# Mutating an antibody Fv against a Meloidogyne ubiquitin-like domain-containing protein

Target, a ubiquitin-like domain-containing protein from Meloidogyne: MQVIIRDFECQQCVYDVKETDNVEILKAMIEFKTGITRCSYRLTYRGQMLEVGHKIGDYNITNHSIIDMILM

Starting Fv, numbered sequentially along each chain: VH: QVQLVQSGAEVKKPGSSVKVSCKASGGTFSTESAHWVRQAPGQGLEWMGGISLKFGGADYNQRFKGRVTITADESTSTAYMELSSLRSEDTAVYYCARVEKPYFDDENRYYWGQGTLVTVSS VL: DIVMTQTPLSLSVTPGQPASISCRSSQSVVLNEDNNALHWYLQKPGQSPQLLIYFASNRDSGVPDRFSGSGSGTDFTLKISRVEAEDVGVYYCMQLLYDPRTFGQGTKLEIK

In silico complex, binder last:
């Protein structure tokens, strides 16, 4: 499935993920594409913070869901 | 062409601190991150941590988190690594490595500094 | 920590002959369907490390096409189709999926 990462400058990038992927894998994909270190930000979906050690599917994220990057 | 220049070699006593700098110059680039890797004499490579120059978030290898501080100054394109409470086991060459991404392509480029020898002896 | 195990630790190769270096991770380093979070570096004598292969199979800019990377999941291979004198040094694999990022112990390549 595809998810949309909206950064803190309101720019959007699309990422191909699986429900079984750990949140760490999505953050690694973001780092590969952007160079932004993984501890610089949190990911949130509909007010929920995506925790390292959990899977994308744990948050009811669906195809074309928008996930926000929040600076720490 | 990007060039990374690190600060010069240092000789330190146990219990003191060292701060190594890594400045990027040359070329047109958007610096994404800087990483620090050390190599003890005759040994392999060890990742210490990294930082986003633009956003300042630092990741650390937990083996060093209590003793290492990684910072950056985006305006001078300079990354820093400070290691405190030095021990003889910290004698190593300290490398900086930068990840750069040209705006027109998706390929990351890695550049390495020349290394900084830090010798810790009583 | 993810342990990266390289074999062999040392190689002696006649110029013009192929070489092959193996890297095994203690856990999968699959990033996505097409990419594995694994890089290969060469450290020539007296020099800083330099990137050869990124994401398991992509040559960095300026790396000769006699270098190739392959593998997926936990098992990766760096191949040199015809070894040249300039290829002497220590080769390292590194995983970057999980923190801390970890290197293999290195493989020293020498010319016979």
């Amino acid at each position: 499935m595809q998810v949309i990462i909206r950064d803190f400058e309101c720019q959007q990038c699309v990422y191909d993920v699986k429900e079984t992927d750990n949140v760490e894998i999505l953050k690694a994909m973001i780092e590969f594409k952007t160079g932004i270190t993984r501890c610089s930000y949190r990911l949130t979906y509909r007010g929920q913070m995506l925790e390292v050690g959990h899977k994308i599917g744990d948050y009811n994220i669906t195809n074309h869901s928008i996930i926000d990057m929040i600076l720490m | 062409q990007v060039q990374l220049v690190q600060s010069g070699a240092e000789v330190k006593k146990p219990g003191s601190s060292v701060k190594v700098s890594c400045k990027a110059s040359g070329g047109t680039f958007s610096t994404e991150s800087a990483h620090w890797v050390r190599q003890a004499p005759g040994q392999g490579l060890e990742w210490m941590g990294g930082i986003s120059l633009k956003f300042g978030g630092a990741d650390y290898n937990q083996r060093f988190k209590g003793r290492v501080t990684i910072t950056a100054d985006e305006s001078t394109s300079t990354a820093y690594m400070e290691l405190s409470s030095l021990r003889s086991e910290d004698t190593a060459v300290y490398y900086c490595a930068r990840v750069e991404k040209p705006y027109f392509d998706d390929e990351n480029r890695y550049y390495w500094g020349q290394g900084t020898l830090v010798t810790v002896s009583s | 920590d993810i342990v990266m195990t390289q074999t062999p630790l040392s190689l002696s190769v006649t110029p013009g002959q192929p070489a092959s270096i193996s890297c095994r991770s203690s856990q999968s380093v699959v990033l996505n369907e097409d990419n594995n979070a694994l890089h290969w570096y060469l450290q020539k004598p007296g020099q800083s490390p330099q990137l050869l292969i990124y994401f398991a199979s992509n040559r960095d800019s300026g790396v000769p096409d006699r270098f190739s990377g392959s593998g997926s999941g936990t098992d990766f291979t760096l191949k040199i189709s015809r070894v040249e004198a300039e290829d002497v040094g220590v080769y390292y694999c590194m995983q970057l999926l999980y923190d801390p990022r970890t290197f293999g112990q290195g493989t020293k390549l020498e010319i016979k």

All structures and outcomes below were computed predictions, not measurements.

1. Light-chain R101Y replaced a CDR-L3 arginine that formed a salt bridge with target Glu31 and lay near target Arg38. The mutant was predicted to underperform the starting design in binding. It could not be placed reliably on the target, possibly because neutral tyrosine could not replace the charge pairing.

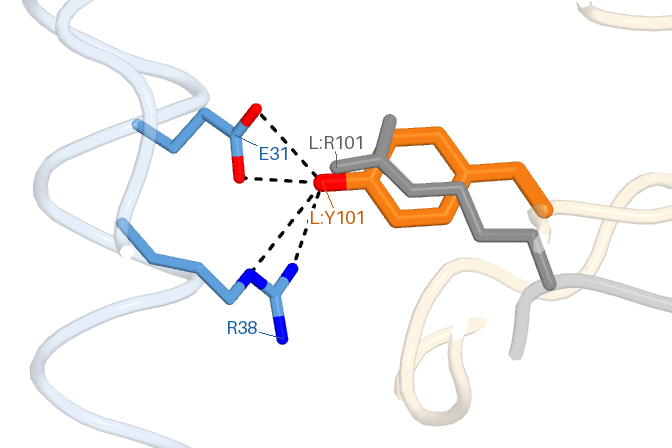
Light-chain R101Y is shown with target Glu31 and Arg38, the old side chain gray, the new one orange and target residues blue. In every panel, a dashed line is a polar contact in that particular model; the text follows the consensus of the predictions, so the two can differ.

2. Heavy-chain F55L + light-chain L31I changed a CDR-H2 phenylalanine resting against target Phe8, Ile36 and Leu71, and a CDR-L1 leucine touching target Ala28 and Met29. The pair was predicted to lower affinity. No dependable pose emerged. Either mutation could have disturbed a hydrophobic fit, and their effects were not separated.

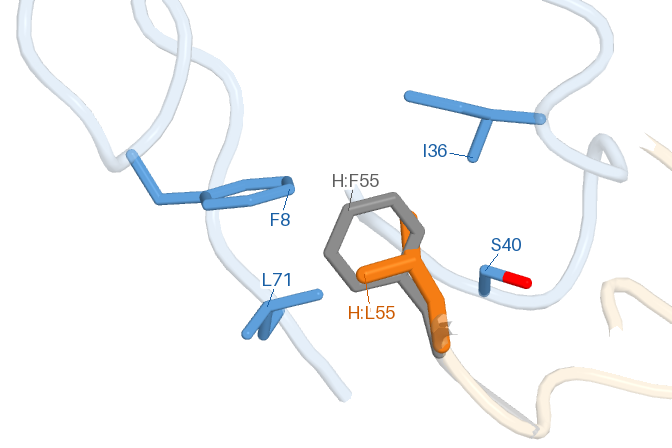
Heavy-chain F55L is laid onto the earlier design's pose, with target Phe8, Ile36, Ser40 and Leu71.

3. Light-chain Y98M replaced a CDR-L3 tyrosine lying against target Glu24. Set against the starting design, its modelled binding was about the same, and tyrosine stayed. Methionine also touched Glu24, suggesting that a flexible side chain could stand in for the ring.

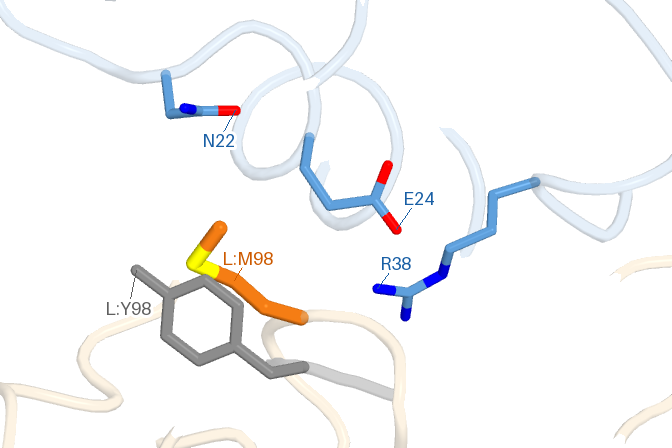
Light-chain Y98M is shown with target Asn22, Glu24 and Arg38.

4. Light-chain R101F exchanged the arginine paired with target Glu31 for phenylalanine. This mutant fell far short of the starting design in predicted binding. Its placement was uncertain, but both aromatic replacements pointed to a need for positive charge opposite Glu31, or too little room for a ring.

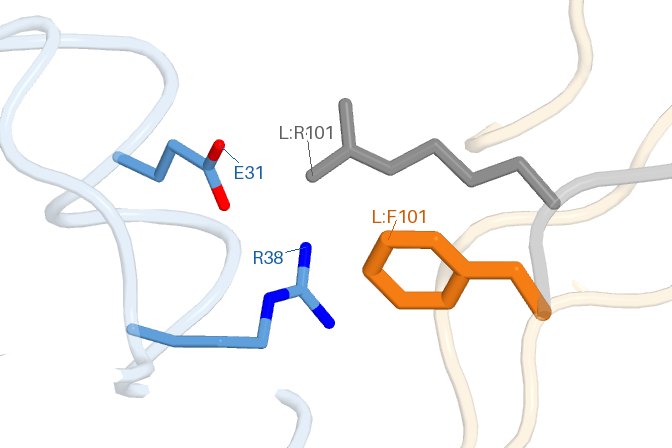
Light-chain R101F is shown with target Glu31 and Arg38.

5. Light-chain E33D shortened a CDR-L1 glutamate that had no consistent target contact. The mutation was computed to enhance affinity and was carried forward. Aspartate formed a salt bridge with target Lys18, probably because the shorter side chain positioned its charge better. Elsewhere, heavy-chain Gly57 lost a backbone hydrogen bond to target Ser40.

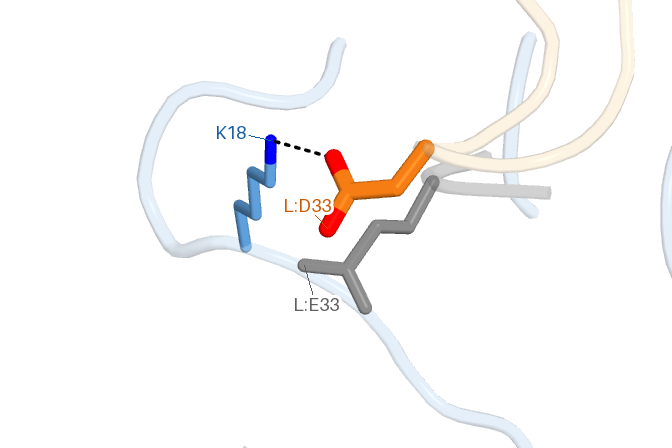
Light-chain E33D is shown with target Lys18.

6. Light-chain D33F replaced the aspartate now paired with target Lys18. Compared with the best design so far, its predicted binding was inferior, and aspartate stayed. No reliable pose was found. Phenylalanine could not form the salt bridge, a likely cost.

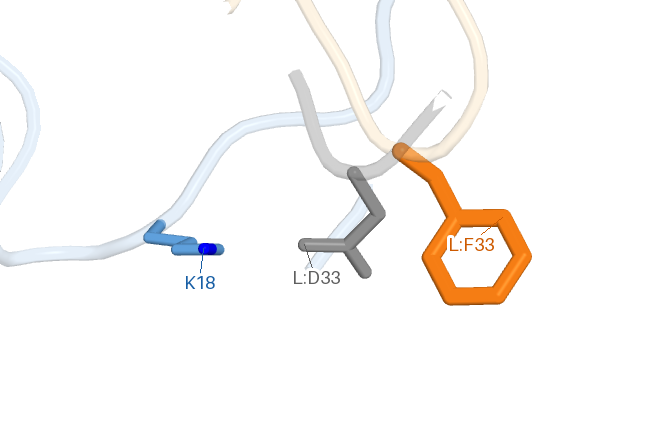
Light-chain D33F is shown with target Lys18.

7. Heavy-chain D59Y changed a CDR-H2 aspartate that touched target Cys39, hydrogen-bonded to the backbone of target Arg38 and Cys39, and sat near the like-charged target Glu31. The mutant roughly matched the best design so far in predicted binding and was not kept. Tyrosine retained only the packing against Cys39, so relief of repulsion may have offset the lost hydrogen bonds.

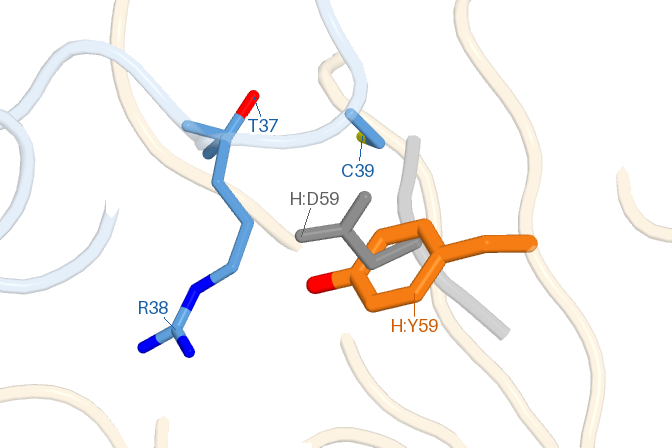
Heavy-chain D59Y is shown with target Thr37, Arg38 and Cys39.

8. Heavy-chain Y103E replaced a CDR-H3 tyrosine that made no persistent contact with the target. It was predicted to lower affinity and was dropped. Glutamate found no steady partner either, so the contacts did not explain the result.

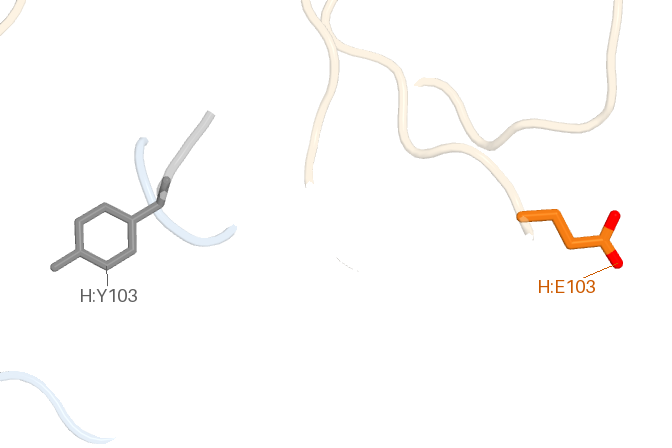
Heavy-chain Y103E is shown with the old binder laid onto the new pose and no target residue near enough to draw.

9. Heavy-chain G57L added a side chain to a CDR-H2 glycine whose backbone hydrogen-bonded to target Thr37. Its modelled binding was superior to that of the best design so far, which it replaced. Leucine kept that bond and reached target Phe8, Ser40 and Leu71, probably burying more nonpolar surface. Heavy-chain Phe55 also gained packing against target Glu9, and heavy-chain Asp59 against target Thr37 and Arg38.

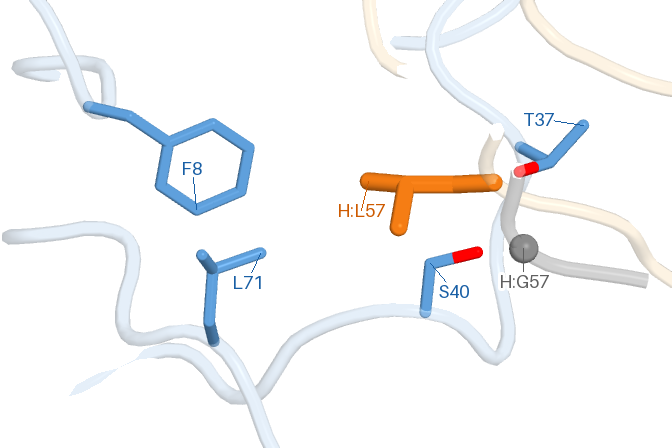
Heavy-chain G57L is shown with target Phe8, Thr37, Ser40 and Leu71.

10. Light-chain L96G changed a CDR-L3 leucine that leaned on target Phe32 and hydrogen-bonded through its backbone to target Arg38. The mutant was predicted to bind far more weakly than the best design so far. Its pose was unresolved. Glycine presumably gave up the hydrophobic contact and may have loosened the loop.

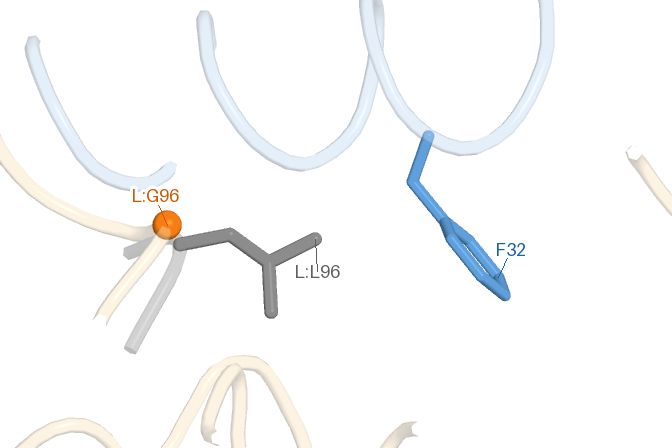
Light-chain L96G is shown with target Phe32.

11. Light-chain Y98L replaced the tyrosine touching target Glu24. It was computed to lower affinity greatly and was discarded. Leucine still touched Glu24, but heavy-chain Asp59 lost its packing against target Arg38 and its hydrogen bond to the target Cys39 backbone. Since methionine had been tolerated earlier, leucine's branched shape may have shifted the neighbouring interface.

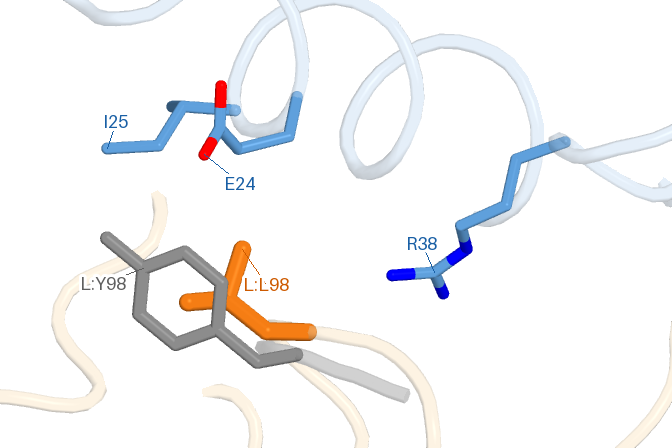
Light-chain Y98L is shown with target Glu24, Ile25 and Arg38.

12. Light-chain R101K put lysine in place of the arginine bridging to target Glu31 near target Arg38. Against the best design so far, its predicted binding was superior, and it was kept. Lysine had the same salt bridge and the same like-charged neighbour. This fitted a need for positive charge, though the contacts did not explain its advantage over arginine.

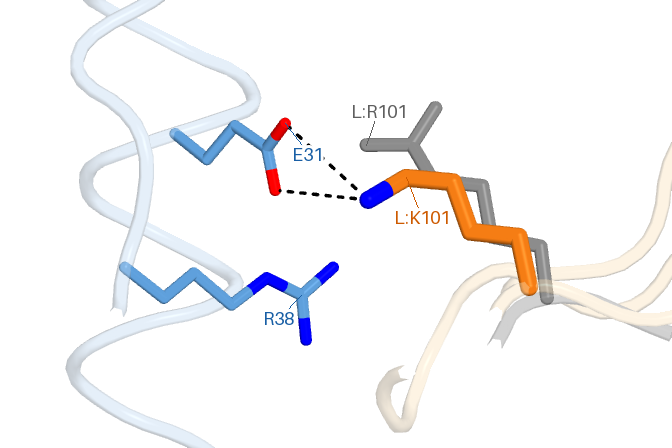
Light-chain R101K is shown with target Glu31 and Arg38.

13. Heavy-chain S33I + F55Y changed a CDR-H1 serine touching target Gly35 and the phenylalanine against target Phe8, Glu9 and Ile36. The mutant outperformed the best design so far in modelled binding, and both mutations were carried forward. Isoleucine touched target Glu31 as well as Gly35. Tyrosine held Phe8 and Ile36 and hydrogen-bonded to Glu9, while heavy-chain Ser52 gained a hydrogen bond to the target Gly35 backbone. Added packing and hydrogen bonding could both have helped, but neither mutation was tested alone.

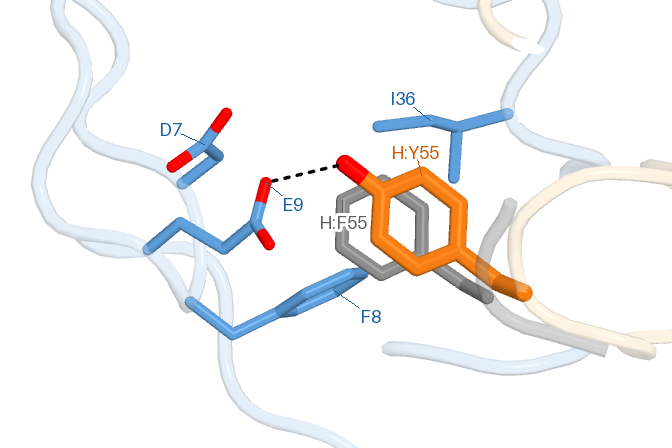
Heavy-chain F55Y is shown with target Asp7, Phe8, Glu9 and Ile36.

14. Light-chain L96I + D99T altered the CDR-L3 leucine contacting target Phe32 and Arg38, and an aspartate that touched Arg38 near the like-charged target Glu31. The pair was predicted to lower affinity and was dropped. Isoleucine preserved leucine's contacts, while threonine no longer touched Arg38 and made a backbone hydrogen bond to target Glu24. That lost packing or isoleucine's different branching may have been responsible.

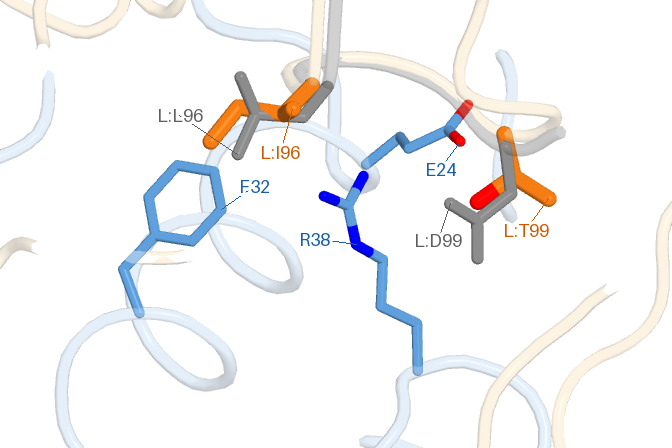
Light-chain L96I + D99T is shown with target Glu24, Phe32 and Arg38.

15. Light-chain F55H replaced a CDR-L2 phenylalanine resting on target Phe32. Its computed binding was far inferior to that of the best design so far. Histidine made no stable contact, suggesting that a smaller, more polar ring suited Phe32 poorly. Heavy-chain Tyr55 also lost its hydrogen bond to target Glu9, and light-chain Asp99 its packing against target Arg38.

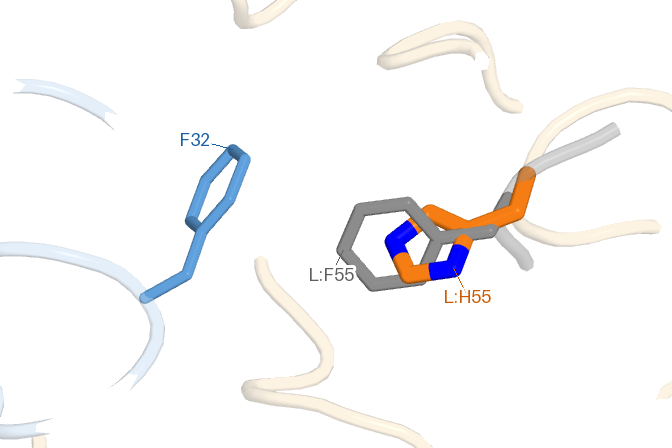
Light-chain F55H is shown with target Phe32.

16. Light-chain D99L replaced the aspartate lying against target Arg38 and close to target Glu31. The mutant was predicted to outperform the best design so far in binding and was kept. Leucine still touched Arg38 and probably helped by removing repulsion from Glu31 while preserving that packing. Threonine had also removed the charge, but had lost the packing and came with a second mutation.

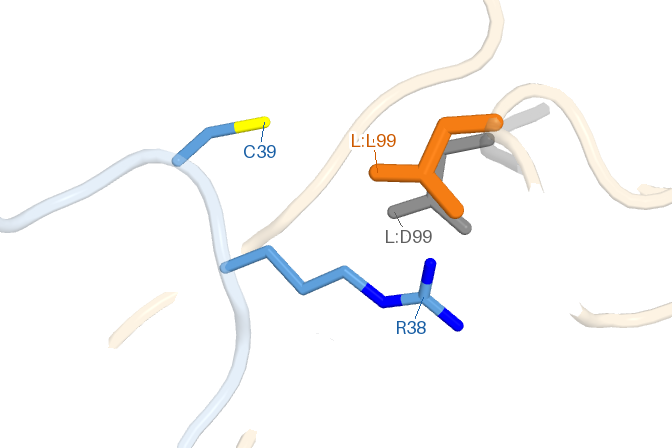
Light-chain D99L is shown with target Arg38 and Cys39.

The overall best design carried heavy-chain S33I + F55Y + G57L and light-chain E33D + D99L + R101K. It was predicted to bind far better than the start, with a confidently modelled interface.

Final Fv: VH: QVQLVQSGAEVKKPGSSVKVSCKASGGTFSTEIAHWVRQAPGQGLEWMGGISLKYGLADYNQRFKGRVTITADESTSTAYMELSSLRSEDTAVYYCARVEKPYFDDENRYYWGQGTLVTVSS VL: DIVMTQTPLSLSVTPGQPASISCRSSQSVVLNDDNNALHWYLQKPGQSPQLLIYFASNRDSGVPDRFSGSGSGTDFTLKISRVEAEDVGVYYCMQLLYLPKTFGQGTKLEIK

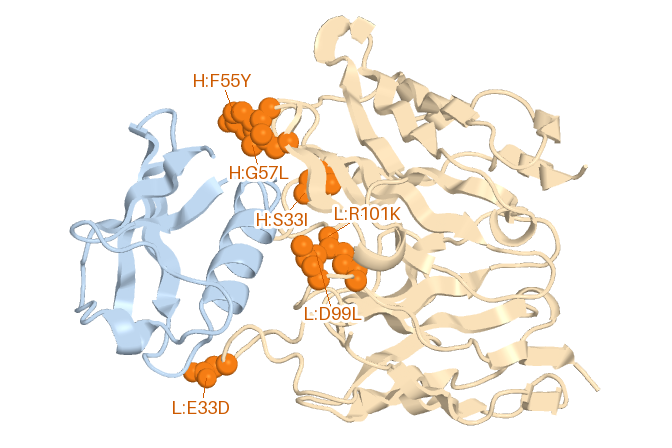
The final complex is shown with the target pale blue, the binder pale orange and side chains that differ from the start as orange spheres.

The predictions favored a binder that paired the target's charges and covered its nonpolar surfaces. Light-chain Lys101 met target Glu31, and light-chain Asp33 met target Lys18. Light-chain Phe55 and Leu96 supplied hydrophobic bulk around target Phe32, heavy-chain Leu57 covered target Phe8 and Leu71, and uncharged light-chain Leu99 lay against target Arg38. Heavy-chain Ile33 and Tyr55 were favored as a pair, adding packing and a hydrogen bond to target Glu9.

In the light chain, the predictions disfavored aromatic rings at 101, phenylalanine at 33, histidine at 55, glycine at 96 and leucine at 98, where tyrosine or methionine served. In the heavy chain, they disfavored glutamate in place of Tyr103, which rested against target Phe32 in the final model.